The target is a DsrE family protein from the Thermococcaceae, a family of heat-loving archaea. The site is a largely helical surface where charged side chains surround a few hydrophobic ones, and the binder is a 122-residue nanobody.

Target sequence: MVKALVIISSEDEKALVGFMWATNALKYKWVEDVEVILFGPIERNIAEGDRKFLQWIEKLRELGKLPLSCKRIAEDGGFAVKLEKYTRVEYVGKIIADYLEKGYVPMTF

Starting nanobody: EVQLVESGGGVVQPGRSLRLSCAASGFLFRNYFMHWVRQAPGKGLEWIGNIFNPRNIEYNPSLKSLVTISRDDSTNTLYLQMNSLRAEDTAIYYCARDSFTSEGYIYDLPYWGKGTLVTVSS

Predicted structure:
Amino acid sequence: MVKALVIISSEDEKALVGFMWATNALKYKWVEDVEVILFGPIERNIAEGDRKFLQWIEKLRELGKLPLSCKRIAEDGGFAVKLEKYTRVEYVGKIIADYLEKGYVPMTF
Amino acid sequence: EVQLVESGGGVVQPGRSLRLSCAASGFLFRNYFMHWVRQAPGKGLEWIGNIFNPRNIEYNPSLKSLVTISRDDSTNTLYLQMNSLRAEDTAIYYCARDSFTSEGYIYDLPYWGKGTLVTVSS
């Protein structure tokens, strides 16, 4: 059974599709596991409290999958403290590699 | 089902300390900011603070010198340590689970405990 690594970078409709797929795949058990990483422009939108993304992050948290966000981008942008309100914030470079080594299939949005 | 159960309240003399607990079940506790809130008799809700982990603890500035919030994710328990209690600290103390969709208002949090009464009286 597939394990998915859903990487969400964009700040538009593509990001919403990523959240929707990850949430439904977990809820209906379409795949063995999903891990969600926020990695790019979307991180500022989340830090700023964008309600359209936060409602999906809430759903993922209720499913036990609070997303990880990239700490380096958040530090460079000066919003790491705000972002930690809604996600776990970590240096995700090696974390991504570790998931790939575990056989997770990457999907980018 | 989400459940939050406060304990540790009671009658205590001014100047004493008290530790409150909140037992959580029905959700993945470690993924949530948890809040302490109190309500004095005849007053509105007063936010005490929240915690996600030891690096992410936030306090109401007017209460910061009185209280310490901690948690134990291995036992799904939230704690409130209160020191140098005063009569004005008499209140019902509630724990509540954070929500990203509550529009930022503490009153809108969907999951609360029943509260535990603390009475500070000589």
């Amino acid at each position: 059974m597939v394990k998915a690594l859903v990487i969400i970078s964009s700040e538009d409709e593509k990001a919403l599709v990523g959240f929707m797929w990850a949430t439904n795949a977990l809820k209906y058990k379409w795949v063995e596991d999903v891990e969600v990483i926020l990695f790019g422009p979307i991180e500022r939108n989340i830090a700023e409290g964008d309600r359209k993304f936060l409602q999906w992050i809430e759903k993922l948290r209720e499913l036990g999958k609070l997303p990880l966000s990239c700490k380096r981008i958040a530090e460079d942008g000066g919003f790491a403290v705000k972002l930690e309100k809604y996600t776990r914030v970590e240096y995700v470079g090696k974390i991504i590699a570790d998931y790939l080594e575990k056989g997770y299939v990457p999907m980018t949005f | 089902e989400v459940q939050l159960v406060e304990s540790g309240g009671g009658v205590v003399q001014p100047g004493r300390s008290l530790r409150l607990s909140c037992a959580a079940s029905g959700f993945l506790f470690r993924n949530y900011f948890m809040h302490w809130v109190r309500q004095a008799p005849g007053k509105g809700l007063e936010w005490i603070g929240n915690i996600f982990n030891p690096r992410n603890i936030e306090y109401n500035p007017s209460l910061k010198s009185l209280v310490t919030i901690s948690r134990d994710d291995s036992t799904n328990t939230l704690y409130l340590q209160m020191n140098s209690l005063r009569a004005e600290d008499t209140a019902i103390y509630y724990c509540a689970r954070d929500s990203f969709t509550s529009e930022g208002y503490i009153y809108d949090l969907p999951y609360w405990g029943k509260g535990t009464l603390v009475t500070v009286s000589s």

Residues are numbered sequentially along each chain, not by an antibody scheme. Every structure and every change in binding described here was computed, and none was measured.

In the starting model, F100 in the nanobody's CDR3 lay against target I57, E58, R61, L66 and Y86. Binder N31, Y32 and D98 gathered around target R61, while CDR2 reached target L66, E84 and R88. Each design below was made from, and compared with, the best one up to that point, called the parent.

## Design 1: Y32 and D98

Y32->Q/D98->E was predicted to destabilize the complex severely. In the parent, Y32 rested against target R61, and binder D98 held the same arginine through a salt bridge and a backbone hydrogen bond. The variant could not be placed reliably. Losing the aromatic ring or lengthening the acid may have spoiled the fit around R61.

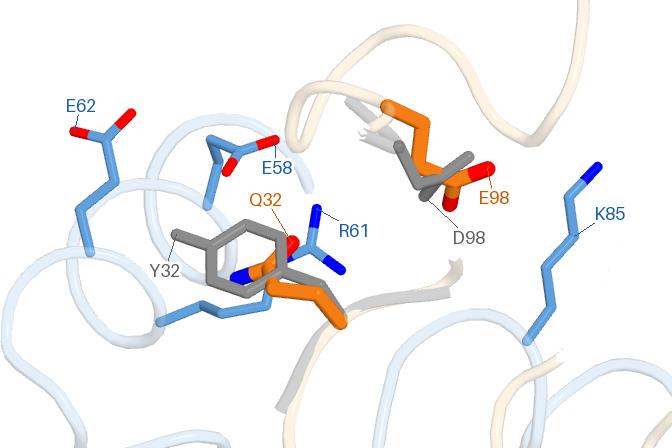
D98->E/Y32->Q laid onto the parent's pose near target E58, R61, E62 and K85, with old side chains in gray, new ones in orange and target residues in blue. Throughout, dashed lines are the polar contacts of just the one model drawn; some don't hold up in repeat predictions, and the text doesn't count them.

## Design 2: R30, F33 and F100

Computed binding fell sharply with R30->F/F33->G/F100->R. The backbone of R30 had hydrogen-bonded to target R88, F33 had leaned on target K85, and F100 had covered the patch around target I57. No dependable pose emerged. An arginine seems ill suited to that greasy patch beside target R61, though all three substitutions could have contributed.

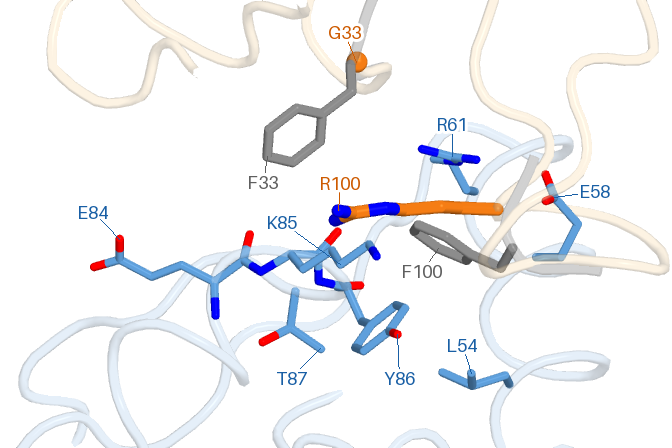
F100->R/F33->G overlaid on the parent's pose, with target residues including E58, R61, K85 and Y86.

## Design 3: E103 and Y105

E103->K/Y105->P was predicted to boost binding, and this design became the parent. CDR3 position 103 only grazed target R51 before and after, and position 105 had no lasting contact. Binder T101, however, gained a backbone hydrogen bond to R51. Proline restricts the backbone and may have helped shape the loop, but its effect cannot be separated from the lysine's.

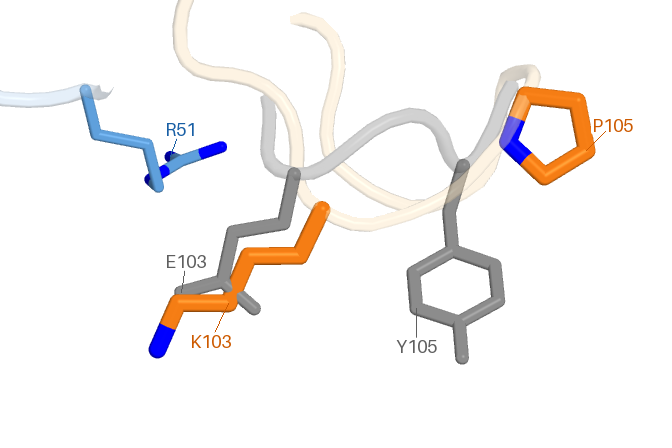
E103->K/Y105->P, shown with target R51.

## Design 4: F33 and F52

With F33->Y/F52->D, computed binding went far down. The two phenylalanines had rested on target K85 and R88, respectively, and the variant had no trustworthy pose. Although aspartate can pair with arginine, the long stems of basic side chains also offer surface to a ring, and losing that cover may have been costly.

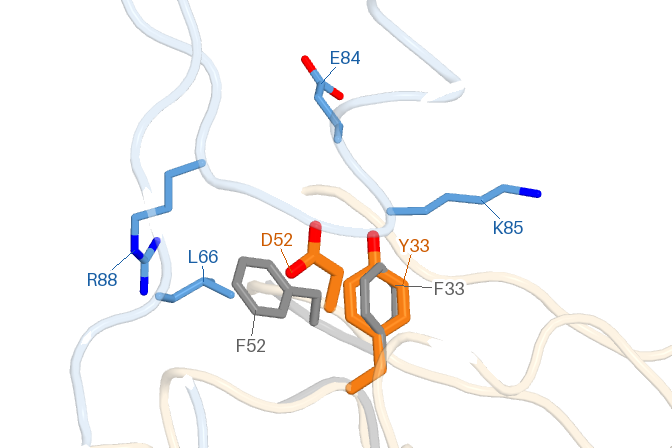
F33->Y/F52->D placed on the parent's pose beside target L66, E84, K85 and R88.

## Design 5: L28 and S102

L28->I/S102->D was predicted to diminish binding greatly. L28 had sat against target G64, while S102 just brushed target R51. Isoleucine branches closer to the backbone and aspartate adds a charge, but with no reliable model of the variant, these modest contacts leave the size of the loss unexplained.

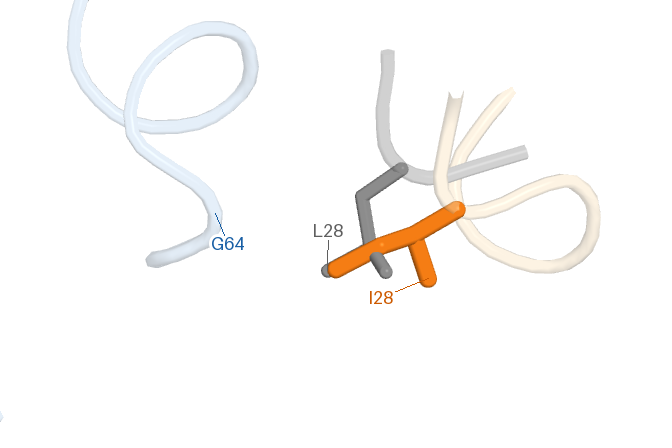
L28->I next to target G64.

## Design 6: N31

N31->D was predicted to stabilize the complex and was carried forward. This CDR1 residue kept its backbone hydrogen bond to target R61 and its packing against target R61 and L66. Its hydrogen bond to target R88 became a salt bridge. Aspartate is nearly the same shape as asparagine, so it probably added charge attraction without disturbing the fit.

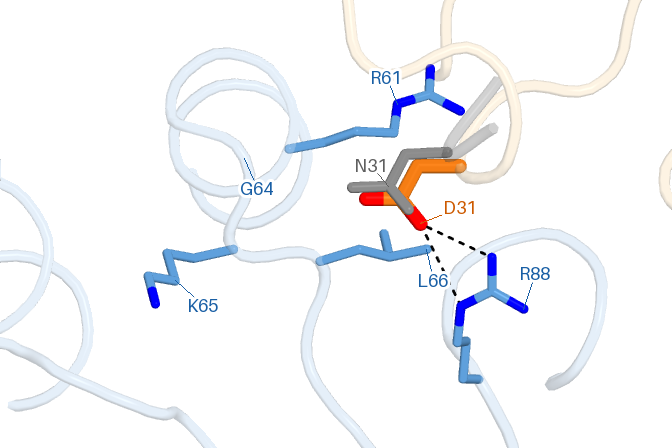
N31->D among target R61, G64, K65, L66 and R88.

## Design 7: F52 and T101

F52->Y/T101->R sent computed binding steeply down. F52 had lain against target R88, and T101 had touched target Q55 while its backbone bonded to target R51. The variant's placement was uncertain. A long, positive side chain near R51 is a plausible problem, though the new hydroxyl at 52 may also have mattered.

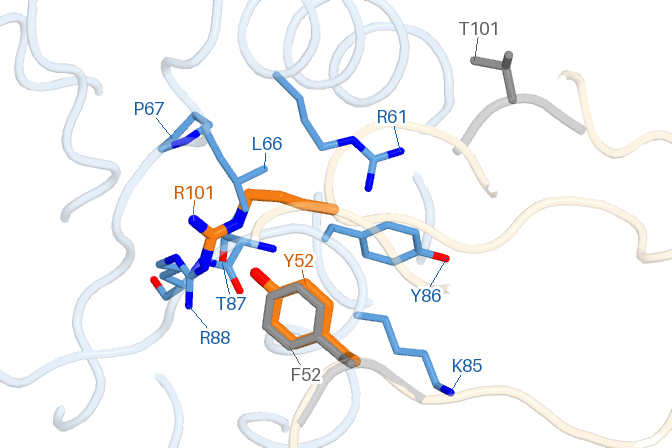
T101->R/F52->Y superimposed on the parent's pose, with target residues including R61, L66, Y86 and R88.

## Design 8: S102

On its own, S102->G was predicted to destabilize the complex strongly. The serine had made only glancing contact with target R51, yet its replacement left no convincing pose. That contact hardly explains the result. Glycine allows many more backbone conformations, so it may have loosened CDR3 close to binder F100 and T101.

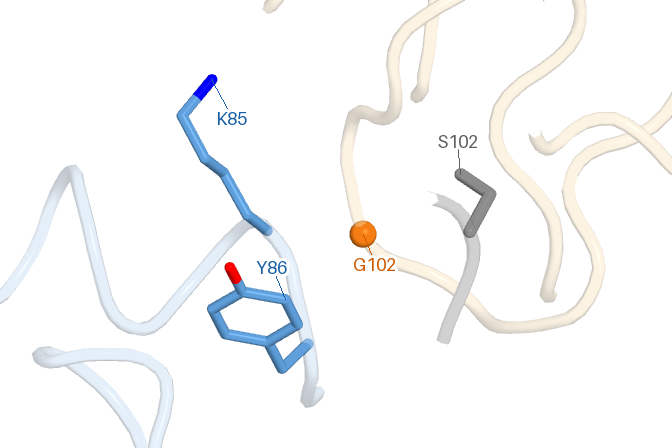
S102->G laid onto the parent's pose, with target K85 and Y86.

## Design 9: Y32

Computed binding dropped heavily with Y32->D. The tyrosine had packed against target R61, and the variant could not be positioned with confidence. Aspartate offered the arginine an opposite charge but little surface. Together with the glutamine in design 1, this suggests that the broad ring mattered here.

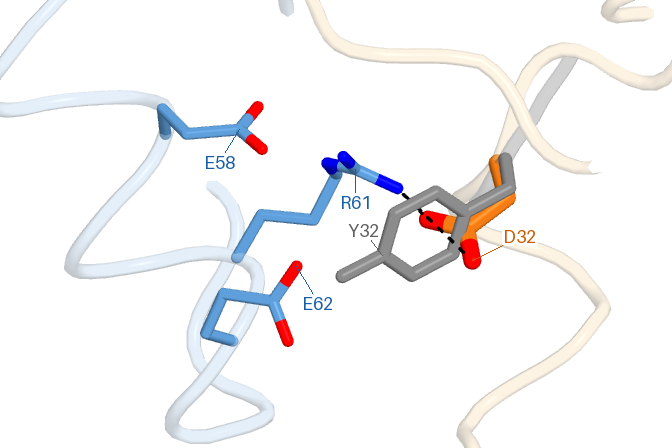
Y32->D beside target E58, R61 and E62.

## Design 10: F33 and S99

F33->R/S99->A was predicted to diminish binding. The nanobody adopted a different pose, in which position 33 exchanged its packing on target K85 for a hydrogen bond to the backbone of target G64. Position 99 lost its faint contact with target E58 and R61. Repulsion between the new arginine and K85 may have encouraged the move.

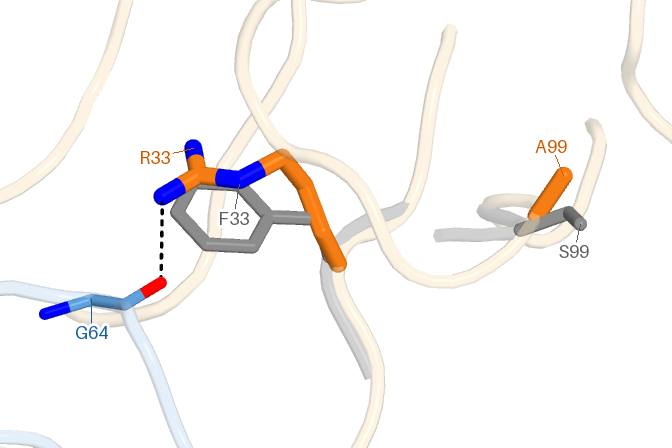
F33->R/S99->A with target G64, the old binder laid onto the new pose.

## Design 11: L28, D31 and Y107

Computed binding went up with L28->T/D31->N/Y107->G, making this the parent. T28 only skimmed target G64, where leucine had packed, and N31 returned from a salt bridge to a hydrogen bond with target R88. Position 107 had no persistent contact either way, while binder F52 gained packing against target L66.

The contacts explain little of this gain. Since aspartate had been favored at 31 in design 6, the benefit probably came from position 28, 107 or both.

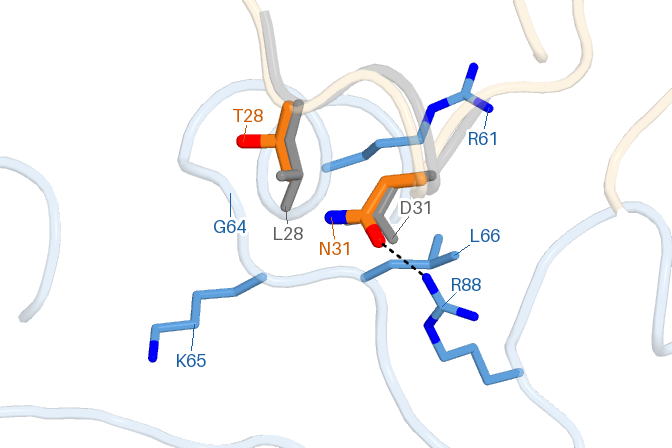
D31->N/L28->T near target R61, G64, K65, L66 and R88.

## Design 12: F33, R55 and F100

F33->G/R55->K/F100->Y was predicted to destabilize the complex by a wide margin. G33 gave up the packing on target K85. K55 formed a salt bridge with target E84 but approached the like-charged target K71, and the binder's own E58 paired with target K85. Y100 added hydrogen bonds to target R61 and the backbone of target Y86 while losing contact with target L66.

Elsewhere, binder R30 lost its bond to target R88, and binder N31 and F52 stopped packing against target R61 and L66, respectively. The new polar contacts apparently did not repay these losses.

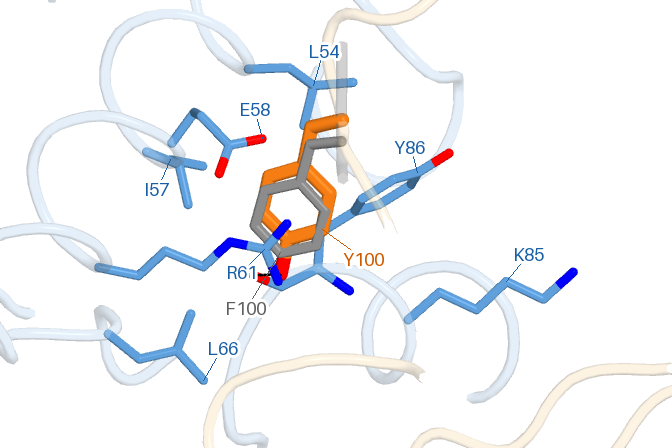
F100->Y amid target L54, I57, E58, R61, L66, K85 and Y86.

## Design 13: R55, N56 and F100

A large fall in computed binding followed R55->K/N56->K/F100->Y. The pose changed, taking Y100 away from the patch around target I57 to meet target I95 and D98. Position 56 traded its hydrogen bond with target E84 for packing against target L63 and G64, and position 55 remained without a stable partner. Designs 12 and 13 shared both K55 and Y100, so neither substitution can be singled out.

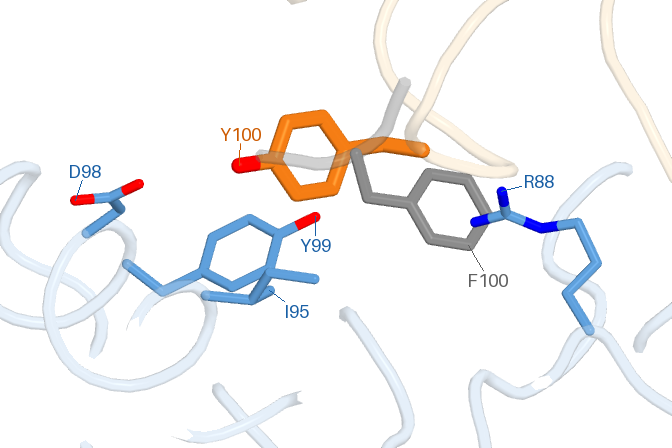
F100->Y with target R88, I95, D98 and Y99, the old binder overlaid on the new pose.

## Design 14: F33 and F100

F33->E/F100->I was predicted to diminish binding drastically. It removed one ring from target K85 and another from the patch around target I57 and Y86, leaving no credible pose. Isoleucine is hydrophobic but lacks phenylalanine's reach and flat face, which may have mattered alongside the new charge at 33.

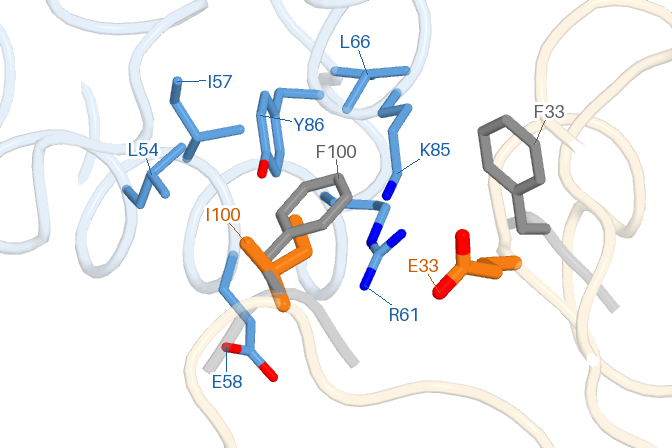
F100->I/F33->E with target residues including I57, R61, K85 and Y86.

## Design 15: N31 and F33

The pair N31->E/F33->Y lowered computed binding greatly. In the parent, N31 had contacted target R61, L66 and R88, and F33 had rested on target K85. Both replacements were larger, so crowding around CDR1 is possible, but there was no reliable pose to confirm it.

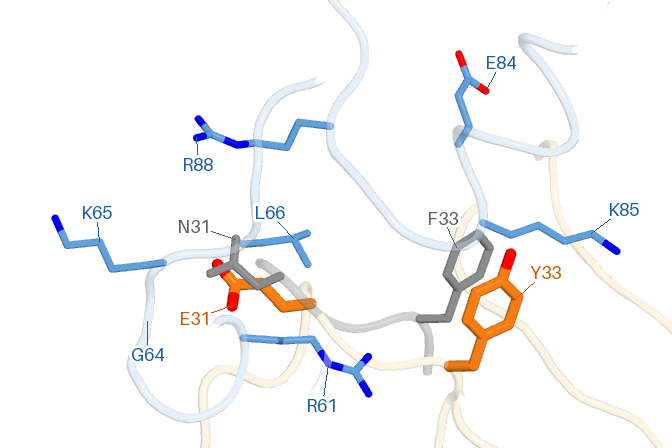
N31->E/F33->Y with target residues including R61, L66, K85 and R88.

## Design 16: N31 and F33

The pair N31->E/F33->G raised computed binding and was carried forward. E31 kept the backbone bond to target R61 and the packing on R61 and L66, but not the bond to target R88. G33 made no lasting contact. Binder R30 lost both its backbone bond to R88 and its unfavorable closeness to that positive charge. In CDR2, F52 left target L66 and gained target K85, R55 packed against target V81, and N56 bonded to the V81 backbone.

Only position 33 differed from design 15, so glycine was strongly favored over tyrosine alongside E31. Removing the ring may have let CDR2 settle closer. G33 had also appeared in designs 2 and 12, which fared poorly, but both lacked E31 and replaced F100.

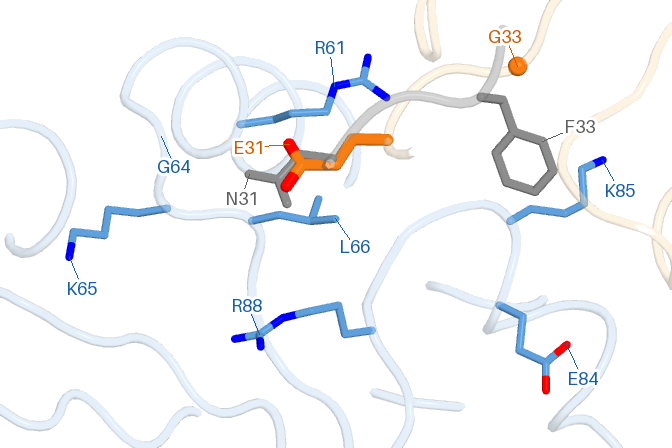
N31->E/F33->G with target residues including R61, L66, K85 and R88.

## Design 17: E31 and R55

E31->I/R55->H was predicted to destabilize the complex substantially. I31 retained the glutamate's contacts and added target G64. H55, however, lost arginine's packing on target V81 and its salt bridge with target E84, plausibly because histidine is shorter and mostly neutral. CDR3 suffered too, as S99 and T101 lost hydrogen bonds to target E58 and F100 lost touch with target L54.

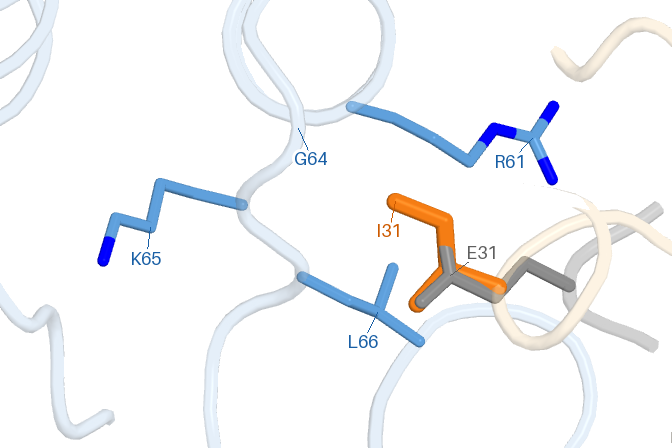
E31->I beside target R61, G64, K65 and L66.

## Design 18: N56

Computed binding plunged with N56->D. Asparagine had bonded to the backbone of target V81 and nestled against target V81 and K85, whereas aspartate held no steady contact. Binder R55 also left V81, and binder S99 and T101 lost their bonds to target E58. Asparagine can donate a hydrogen bond to a backbone carbonyl and aspartate cannot, which may be why the substitution favored at 31 was so costly here.

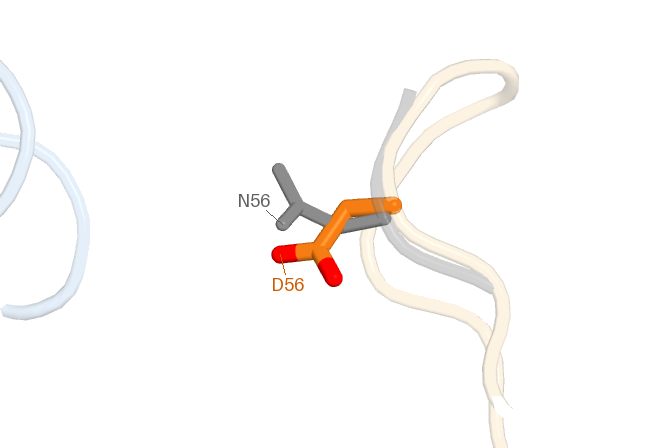
N56->D with the old binder laid onto the new pose and no target residue near enough to draw.

## Design 19: F100

F100->H was predicted to diminish binding sharply. Phenylalanine had packed against target L54, I57, E58, R61 and Y86, with a backbone hydrogen bond to E58. The variant had no dependable pose. Histidine's smaller, more polar ring probably covered this patch poorly, in keeping with the losses in every other design that replaced F100.

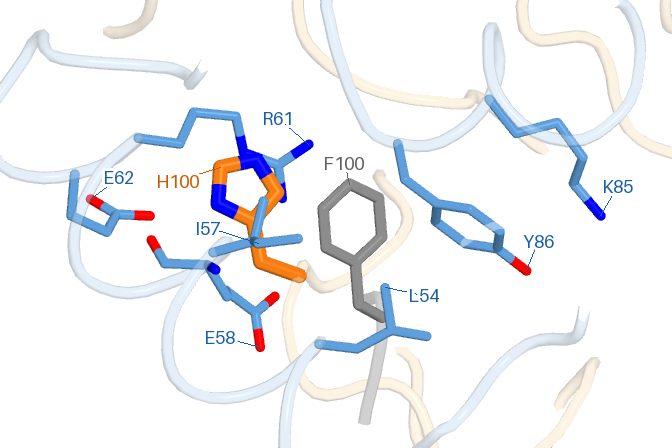
F100->H set on the parent's pose among target L54, I57, E58, R61, E62, K85 and Y86.

## The overall best and what the target wants

Design 16 was the best overall, with computed binding far above the start and a confidently modelled interface. Relative to the start, it carried L28->T/N31->E/F33->G/E103->K/Y105->P/Y107->G.

Final nanobody: EVQLVESGGGVVQPGRSLRLSCAASGFTFREYGMHWVRQAPGKGLEWIGNIFNPRNIEYNPSLKSLVTISRDDSTNTLYLQMNSLRAEDTAIYYCARDSFTSKGPIGDLPYWGKGTLVTVSS

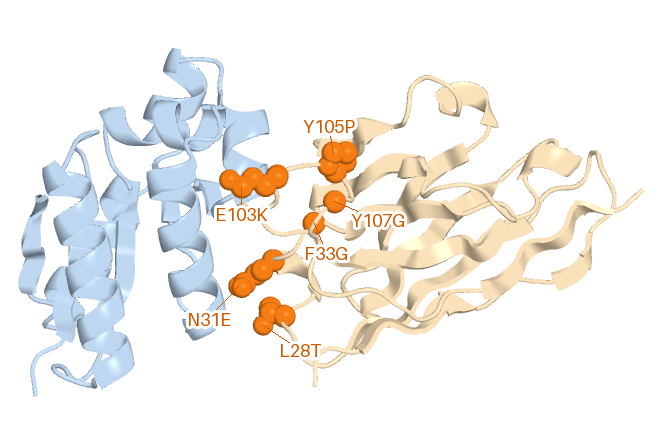
The whole final complex, with the target in pale blue, the binder in pale orange and side chains that differ from the start as orange spheres.

The predictions favor a phenylalanine at binder position 100, seated against target L54, I57 and Y86 and flanked by target E58 and R61. Around it, they favor keeping the small polar residues of CDR3: S99 and T101 bonded to target E58, and the backbones of T101 and S102 bonded to target R51. Binder R97 supplied a positive partner for target E62.

In CDR1, the preference is for a tyrosine at 32, lying on target R61 and bonding to target E62. Position 31 accommodated asparagine, aspartate or, alongside G33, glutamate, each keeping the backbone bond to R61. In CDR2, the favored arrangement is a phenylalanine at 52 against target K85, an arginine at 55 reaching target E84, and a hydrogen bond donor at 56 for the backbone of target V81.

The predictions argue against replacing binder F100 or Y32, putting an acid at 56, or introducing glycine at 102. On this highly charged surface, they favor an added salt bridge or hydrogen bond when the surrounding packing stays intact.